Client: The target is a HEAT repeat domain-containing protein from Streptomycetaceae.

Target sequence: MVLREGQNPEDVEEVIRALGGSEDTRVVREFFGGRREVEWPIGDDLKLVQGEDGTSHCRYVQVLGDDEDDVMAAIESCEESLRPWSYEDLIRFYDLASGSEEGPHAVLRLALGAPPSPDDDFVARVLKSLGSSDPEIRDAGVLAAATYALSAFVPRLSELASSDADPEVRDTARATLEAYAGAGLT

Starting minibinder: MFTEQDKKILEEVKEIVKNIKTLKDVDKAIDKLNELIKTASPKMKKVIFASMFLVERMAIQGIYGPKL

Here is the predicted structure of the unmutated complex.
Amino acid sequence: MVLREGQNPEDVEEVIRALGGSEDTRVVREFFGGRREVEWPIGDDLKLVQGEDGTSHCRYVQVLGDDEDDVMAAIESCEESLRPWSYEDLIRFYDLASGSEEGPHAVLRLALGAPPSPDDDFVARVLKSLGSSDPEIRDAGVLAAATYALSAFVPRLSELASSDADPEVRDTARATLEAYAGAGLT
Amino acid sequence: MFTEQDKKILEEVKEIVKNIKTLKDVDKAIDKLNELIKTASPKMKKVIFASMFLVERMAIQGIYGPKL
Repeated sequence: MVLREGQNPEDVEEVIRALGGSEDTRVVREFFGGRREVEWPIGDDLKLVQGEDGTSHCRYVQVLGDDEDDVMAAIESCEESLRPWSYEDLIRFYDLASGSEEGPHAVLRLALGAPPSPDDDFVARVLKSLGSSDPEIRDAGVLAAATYALSAFVPRLSELASSDADPEVRDTARATLEAYAGAGLT
Repeated sequence: MFTEQDKKILEEVKEIVKNIKTLKDVDKAIDKLNELIKTASPKMKKVIFASMFLVERMAIQGIYGPKL
């Protein structure tokens, strides 16, 4: 779920603590590529993540777990307290940003805020970014496909890896396809 | 261009990802991937970075292994 720009970080931590997160067990992780995540374990099978994406500057909360029902219940609790951007909002922001300088950020926010079960509306918009005439939008589309991995992206990623005019897009698509292969998506 | 060390890293990355069954496995996988990235070439770092997102994505969906 993607946080609104005015969301107070202390309010996010307060919600996480109310769900059972503890300062004693929290872990800070920094990812190559500029993402920073603070992880809050809740028992052995559920975790909340507060993150910031260095590319889009988007702040987000994600729920990780072994049980889909527990994950969905925690998502609902977070949404009631934090009032993040809805998935419909993120779709609308993508459509408004199409072809603008905001296009790369719009697809990345969409991928970070998309629901656990993807739909055709999400897939179509990532594919649109992957087919953009703007190499920055194509590269952001590849990062979105790395963020939210689906086998539906494989044909377009393969085309970008083999024949895209931009060397960064080619390299990022190749790396994403290697990761997909490791996960059995190709 | 992957170096010989990168090829060994890639095989290890693939093995780590294939063995994920639970959230605890995701935590261990991220720790191992963070160690491997320190010695990886710039191109292999991109592979490891994308693999970290994939591993995290499994736990967001609650779907592990070939079900992704």

Consultant: All structures and binding effects here are computed predictions, not experimental measurements.

Client: What does S51G+L54Y do? In the binder's third helix, S51 grazes the target's A179, while L54 nestles against A149, A179, Y180 and A183.

Consultant: Predicted affinity is much lower. G51 has no stable contact, and Y54 keeps only A149 and A183. The ring may be too bulky for this hydrophobic patch, and glycine may weaken the helix.

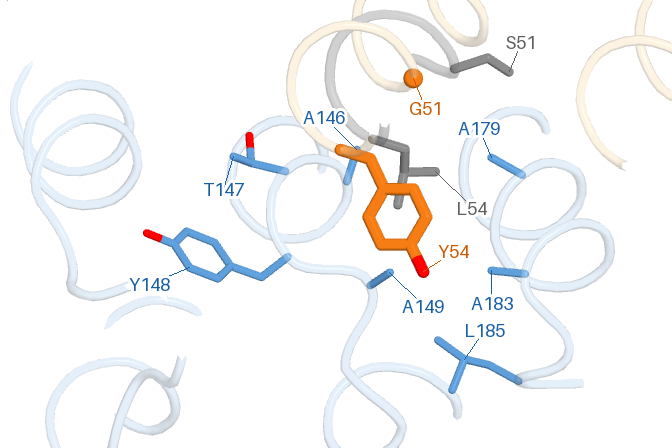
S51→G+L54→Y near the target's A149, A179 and A183, with old side chains gray, new ones orange and target residues blue. Each close-up shows one of several predicted models, with close polar atoms joined by dashes; the text counts only contacts that most of the models share.

Client: And I30→V+A59→V? I30, in the second helix, rests on the target's R29. A59, in the third, touches L64 and forms a backbone hydrogen bond with G65.

Consultant: The pair is predicted to be very damaging. V30 still meets R29, but V59 merely leans on G65. A branched side chain may fit poorly so near the target's strand, though either change could be responsible.

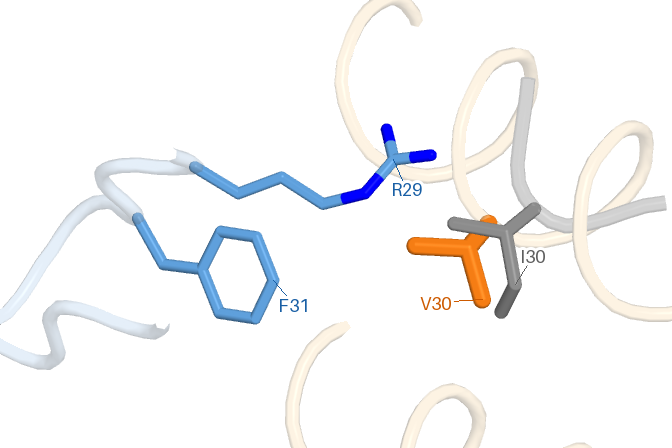
I30→V beside the target's R29 and F31.

Client: What about V47→R+E56→P, both in the third helix? V47 contacts the target's A175 and E178, and E56 sits near the similarly charged E37 and E39.

Consultant: Predicted binding is reduced. R47 forms a salt bridge with E178, but P56 has no lasting contact, the binder shifts, and its L54 leaves A149, Y180 and A183. Proline plausibly distorts the helix.

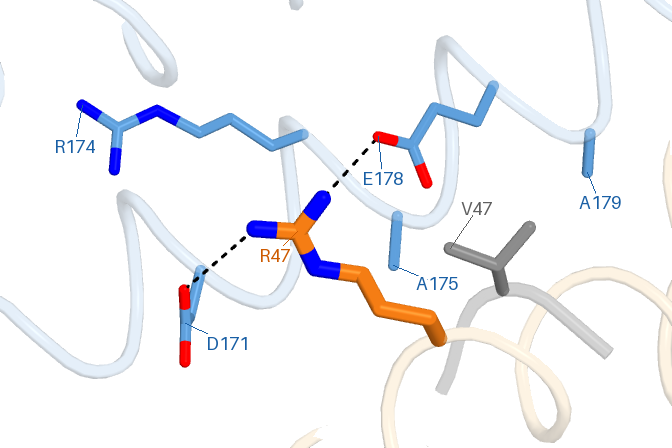
V47→R with the target's A175 and E178.

Client: How does F53→D+R57→Q fare? In the same helix, F53 lies against the target's R35, L143, A146 and T147, and R57 hydrogen-bonds to Y148.

Consultant: Predicted affinity is higher, so this becomes the template. D53 forms a salt bridge with R35 while retaining A146 and T147. Q57 rests on Y148 and hydrogen-bonds to the backbone of A149. Matching these polar partners probably helps, though the two contributions cannot be separated.

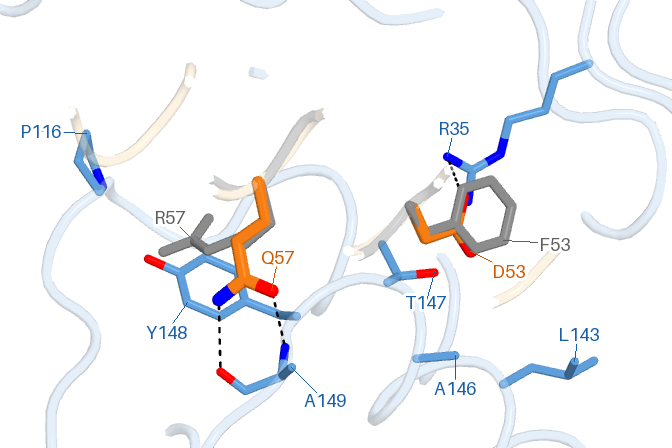
F53→D+R57→Q among the target's R35, T147, Y148 and A149.

Client: What happens with K43→Y+F49→W? K43 has a salt bridge to the target's D171, and F49 touches F32 and G33.

Consultant: The variant is predicted to be tolerated, without displacing the template. Y43 lies along R174 and A175, and W49 meets F31, F32 and R35. Added packing may offset the lost charge pair.

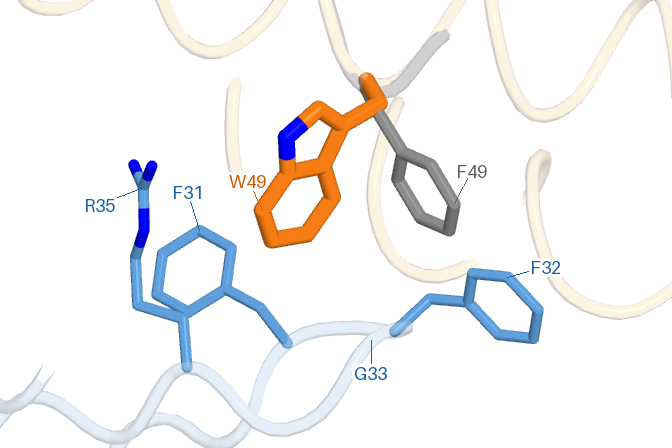
F49→W near the target's F31, F32 and R35.

Client: And S51→A+A59→F? S51 skims the target's A179, and A59 contacts L64 and the G65 backbone.

Consultant: By the model, this is far less likely to bind. A51 still skims A179. F59 touches L64 and G65 without the hydrogen bond, and the binder's K46 loses D171 and T172. Crowding at 59 would fit the valine result too, but neither is isolated.

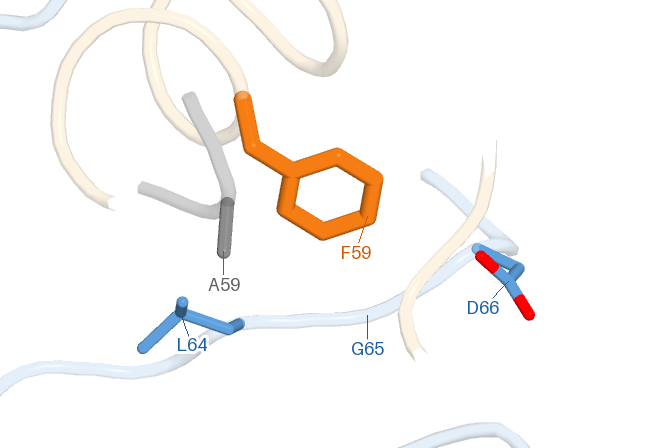
A59→F beside the target's L64, G65 and D66.

Client: What of D27→Y+S51→N? D27, in the second helix, pairs with the target's K47, makes a backbone hydrogen bond to R29 and lies near E39. S51 brushes A179.

Consultant: Predicted binding is sharply reduced. The model cannot place the binder reliably, so there are no contacts to interpret. Losing the salt bridge or crowding position 51 might contribute.

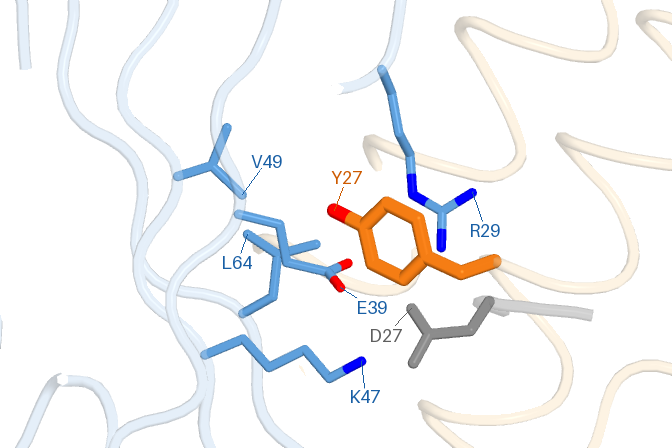
D27→Y with the target's R29, E39 and K47.

Client: How about K43→N+F49→R? The old residues meet the target's D171 and its F32 and G33, respectively.

Consultant: Predicted binding is essentially unchanged, and the template stays. N43 only brushes D171 and A175, while R49 approaches the likewise positive R35. Both positions seem permissive.

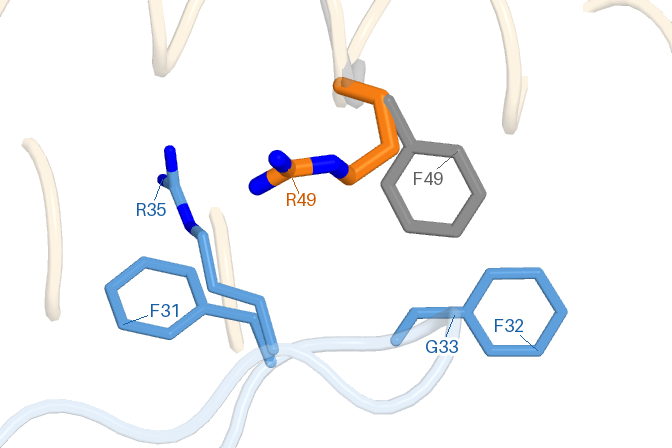
F49→R near the target's F32, G33 and R35.

Client: What does Y64→H+K67→R do in the binder's tail? Y64 hydrogen-bonds to the target's D66 and the G65 backbone, while K67 has no regular partner.

Consultant: Predicted affinity is about level, so neither is kept. H64 makes a backbone hydrogen bond with D66, the binder's I63 adds others to G65 and D66, and R67 grazes A183. The tail apparently trades one arrangement for another.

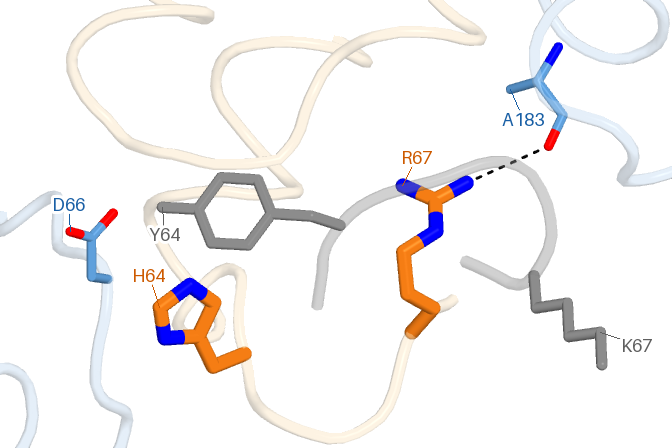
Y64→H+K67→R near the target's D66 and A183, with the old binder laid onto the new pose.

Client: And L10→A+E56→L? L10, in the first helix, lightly touches the target's E178, and E56 faces the acidic E37 and E39.

Consultant: This is predicted to be damaging. A10 still brushes E178, and L56 only skims F31, E37 and L64. Leucine may suit these charged surroundings poorly, or alanine may weaken the binder's own packing.

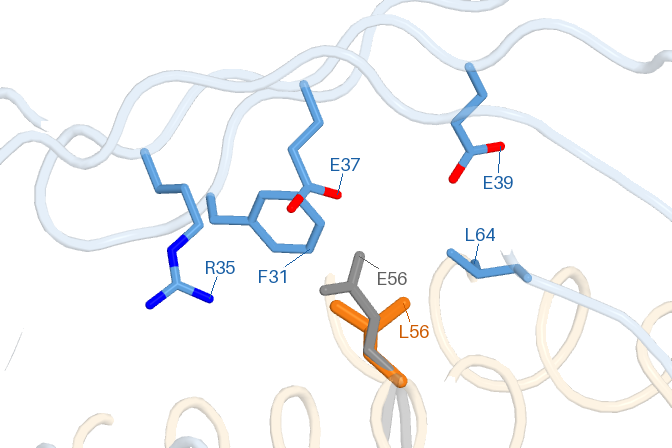
E56→L among the target's F31, E37, E39 and L64.

Client: What about D31→E+E56→Q? D31 forms a salt bridge with the target's R29, and E56 is near E37 and E39.

Consultant: Predicted binding holds steady, leaving the template in place. E31 loses the bridge, while Q56 hydrogen-bonds to E37 and contacts F31 and L64. A loss and a gain may cancel.

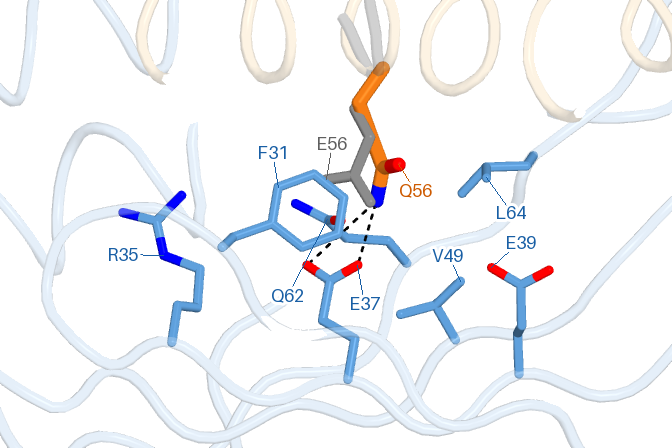
E56→Q with the target's F31, E37 and L64.

Client: How does M52→Y+L54→I fare? In the third helix, M52 rests on the target's F31, and L54 on A149, A179, Y180 and A183.

Consultant: Predicted binding is improved, making this the template. Y52 keeps F31 and adds a hydrogen bond to the F32 backbone. I54 holds A149, A179 and Y180, though not A183. The added bond or a snugger aliphatic fit could explain the gain.

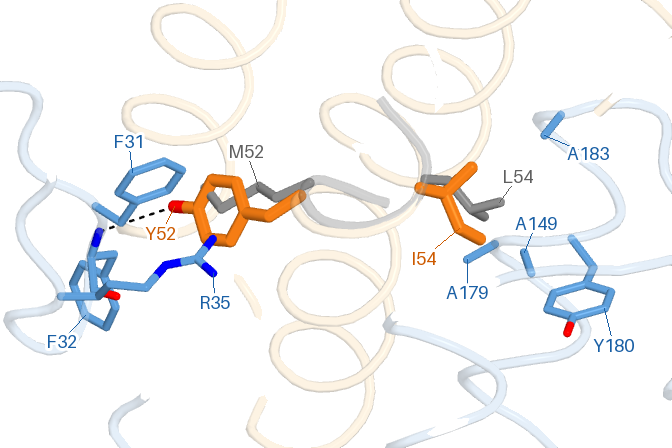
M52→Y+L54→I with the target's F31, F32, A149, A179 and Y180.

Client: And L23→Q+Q57→R? L23, in the second helix, contacts the target's D45, L46, K47, L64, G65 and D66. Q57 engages Y148 and A149.

Consultant: By the model, this is about as likely to bind, so the template stands. Q23 only skims L64, G65 and D66, R57 keeps just Y148, and the binder's A59 loses its bond to G65. The contacts do not explain why this costs so little.

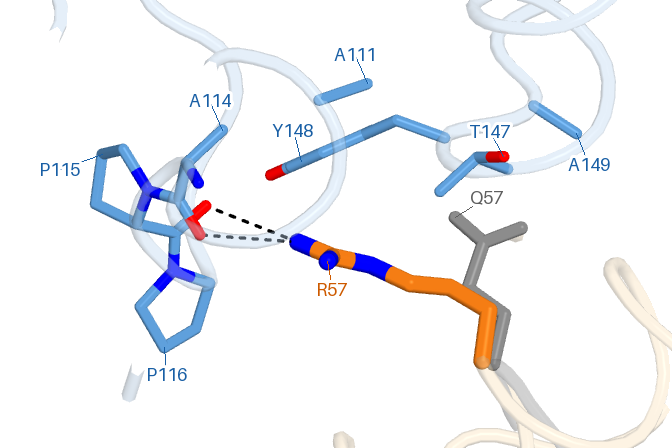
Q57→R beside the target's Y148 and A149.

Client: What happens with L10→K+I60→Q? L10 leans on the target's E178, and I60 on Q62 and L64.

Consultant: Both together are predicted to be tolerated, but are not carried forward. K10 forms a salt bridge with E178 as the binder's K14 loses its own, probably an even exchange. Q60 retains both neighbors and hydrogen-bonds to Q62.

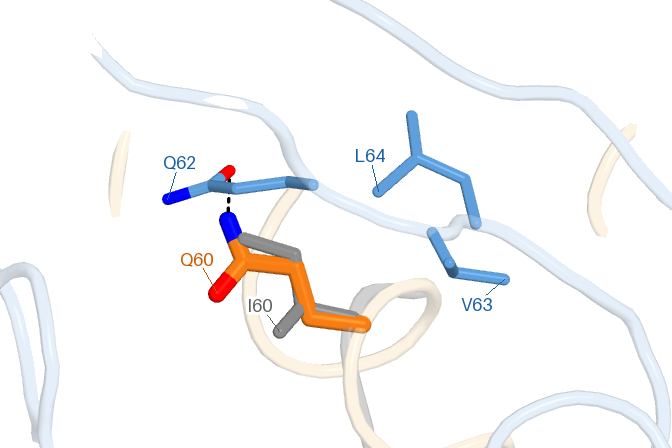
I60→Q against the target's Q62 and L64.

Client: And F2→Y+K18→S? F2, near the binder's N-terminus, touches the target's E178, and K18 grazes G182.

Consultant: Predicted affinity hardly moves, and the template remains. Y2 and S18 make the same contacts, suggesting that these side chains are peripheral.

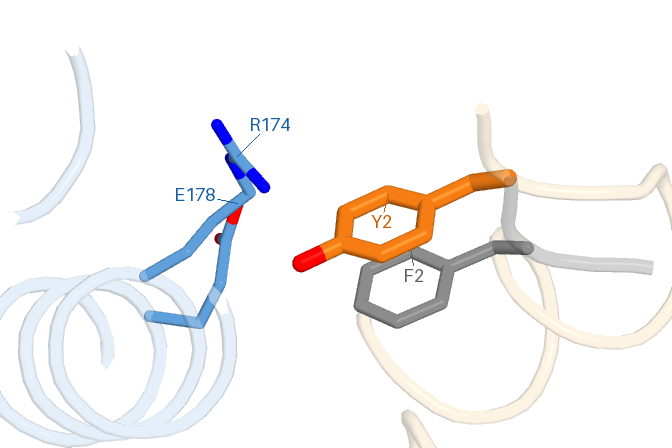
F2→Y near the target's R174 and E178.

Client: Which design is best overall?

Consultant: The one carrying M52→Y+F53→D+L54→I+R57→Q, with much higher predicted affinity than the start and a confidently modelled interface.

Final sequence: MFTEQDKKILEEVKEIVKNIKTLKDVDKAIDKLNELIKTASPKMKKVIFASYDIVEQMAIQGIYGPKL

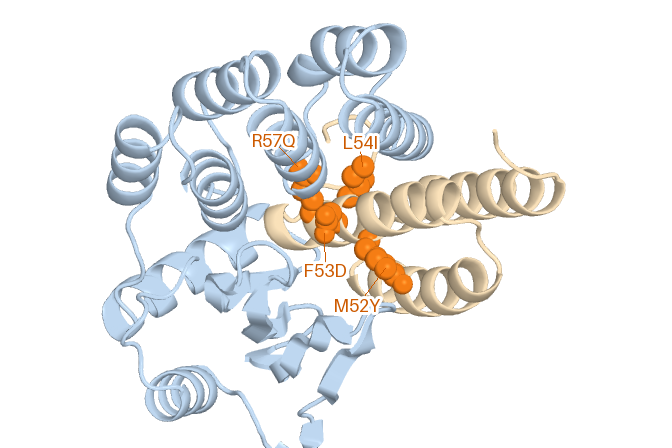
The final complex, with the target pale blue, the binder pale orange and the changed side chains as orange spheres.

Client: What does this target want from a binder?

Consultant: The predictions favor a third helix that matches each patch it crosses: tyrosine at 52 for the target's F31 and F32, aspartate at 53 for R35, and an aliphatic residue at 54 for A149, A179 and Y180. Glutamine at 57 suits Y148 and A149, although arginine also appears acceptable. Supporting contacts join the binder's D27 to the target's R29 and K47, and its K46 to E168 and T172.

They also favor a small residue at 59, serine at 51 and a polar residue at 56, while binder positions 2, 18, 43, 49, 64 and 67 look permissive. Avoid tyrosine at 27 or 54, larger side chains at 59, and proline or leucine at 56, bearing in mind that every change comes paired with another, so these preferences are inferences.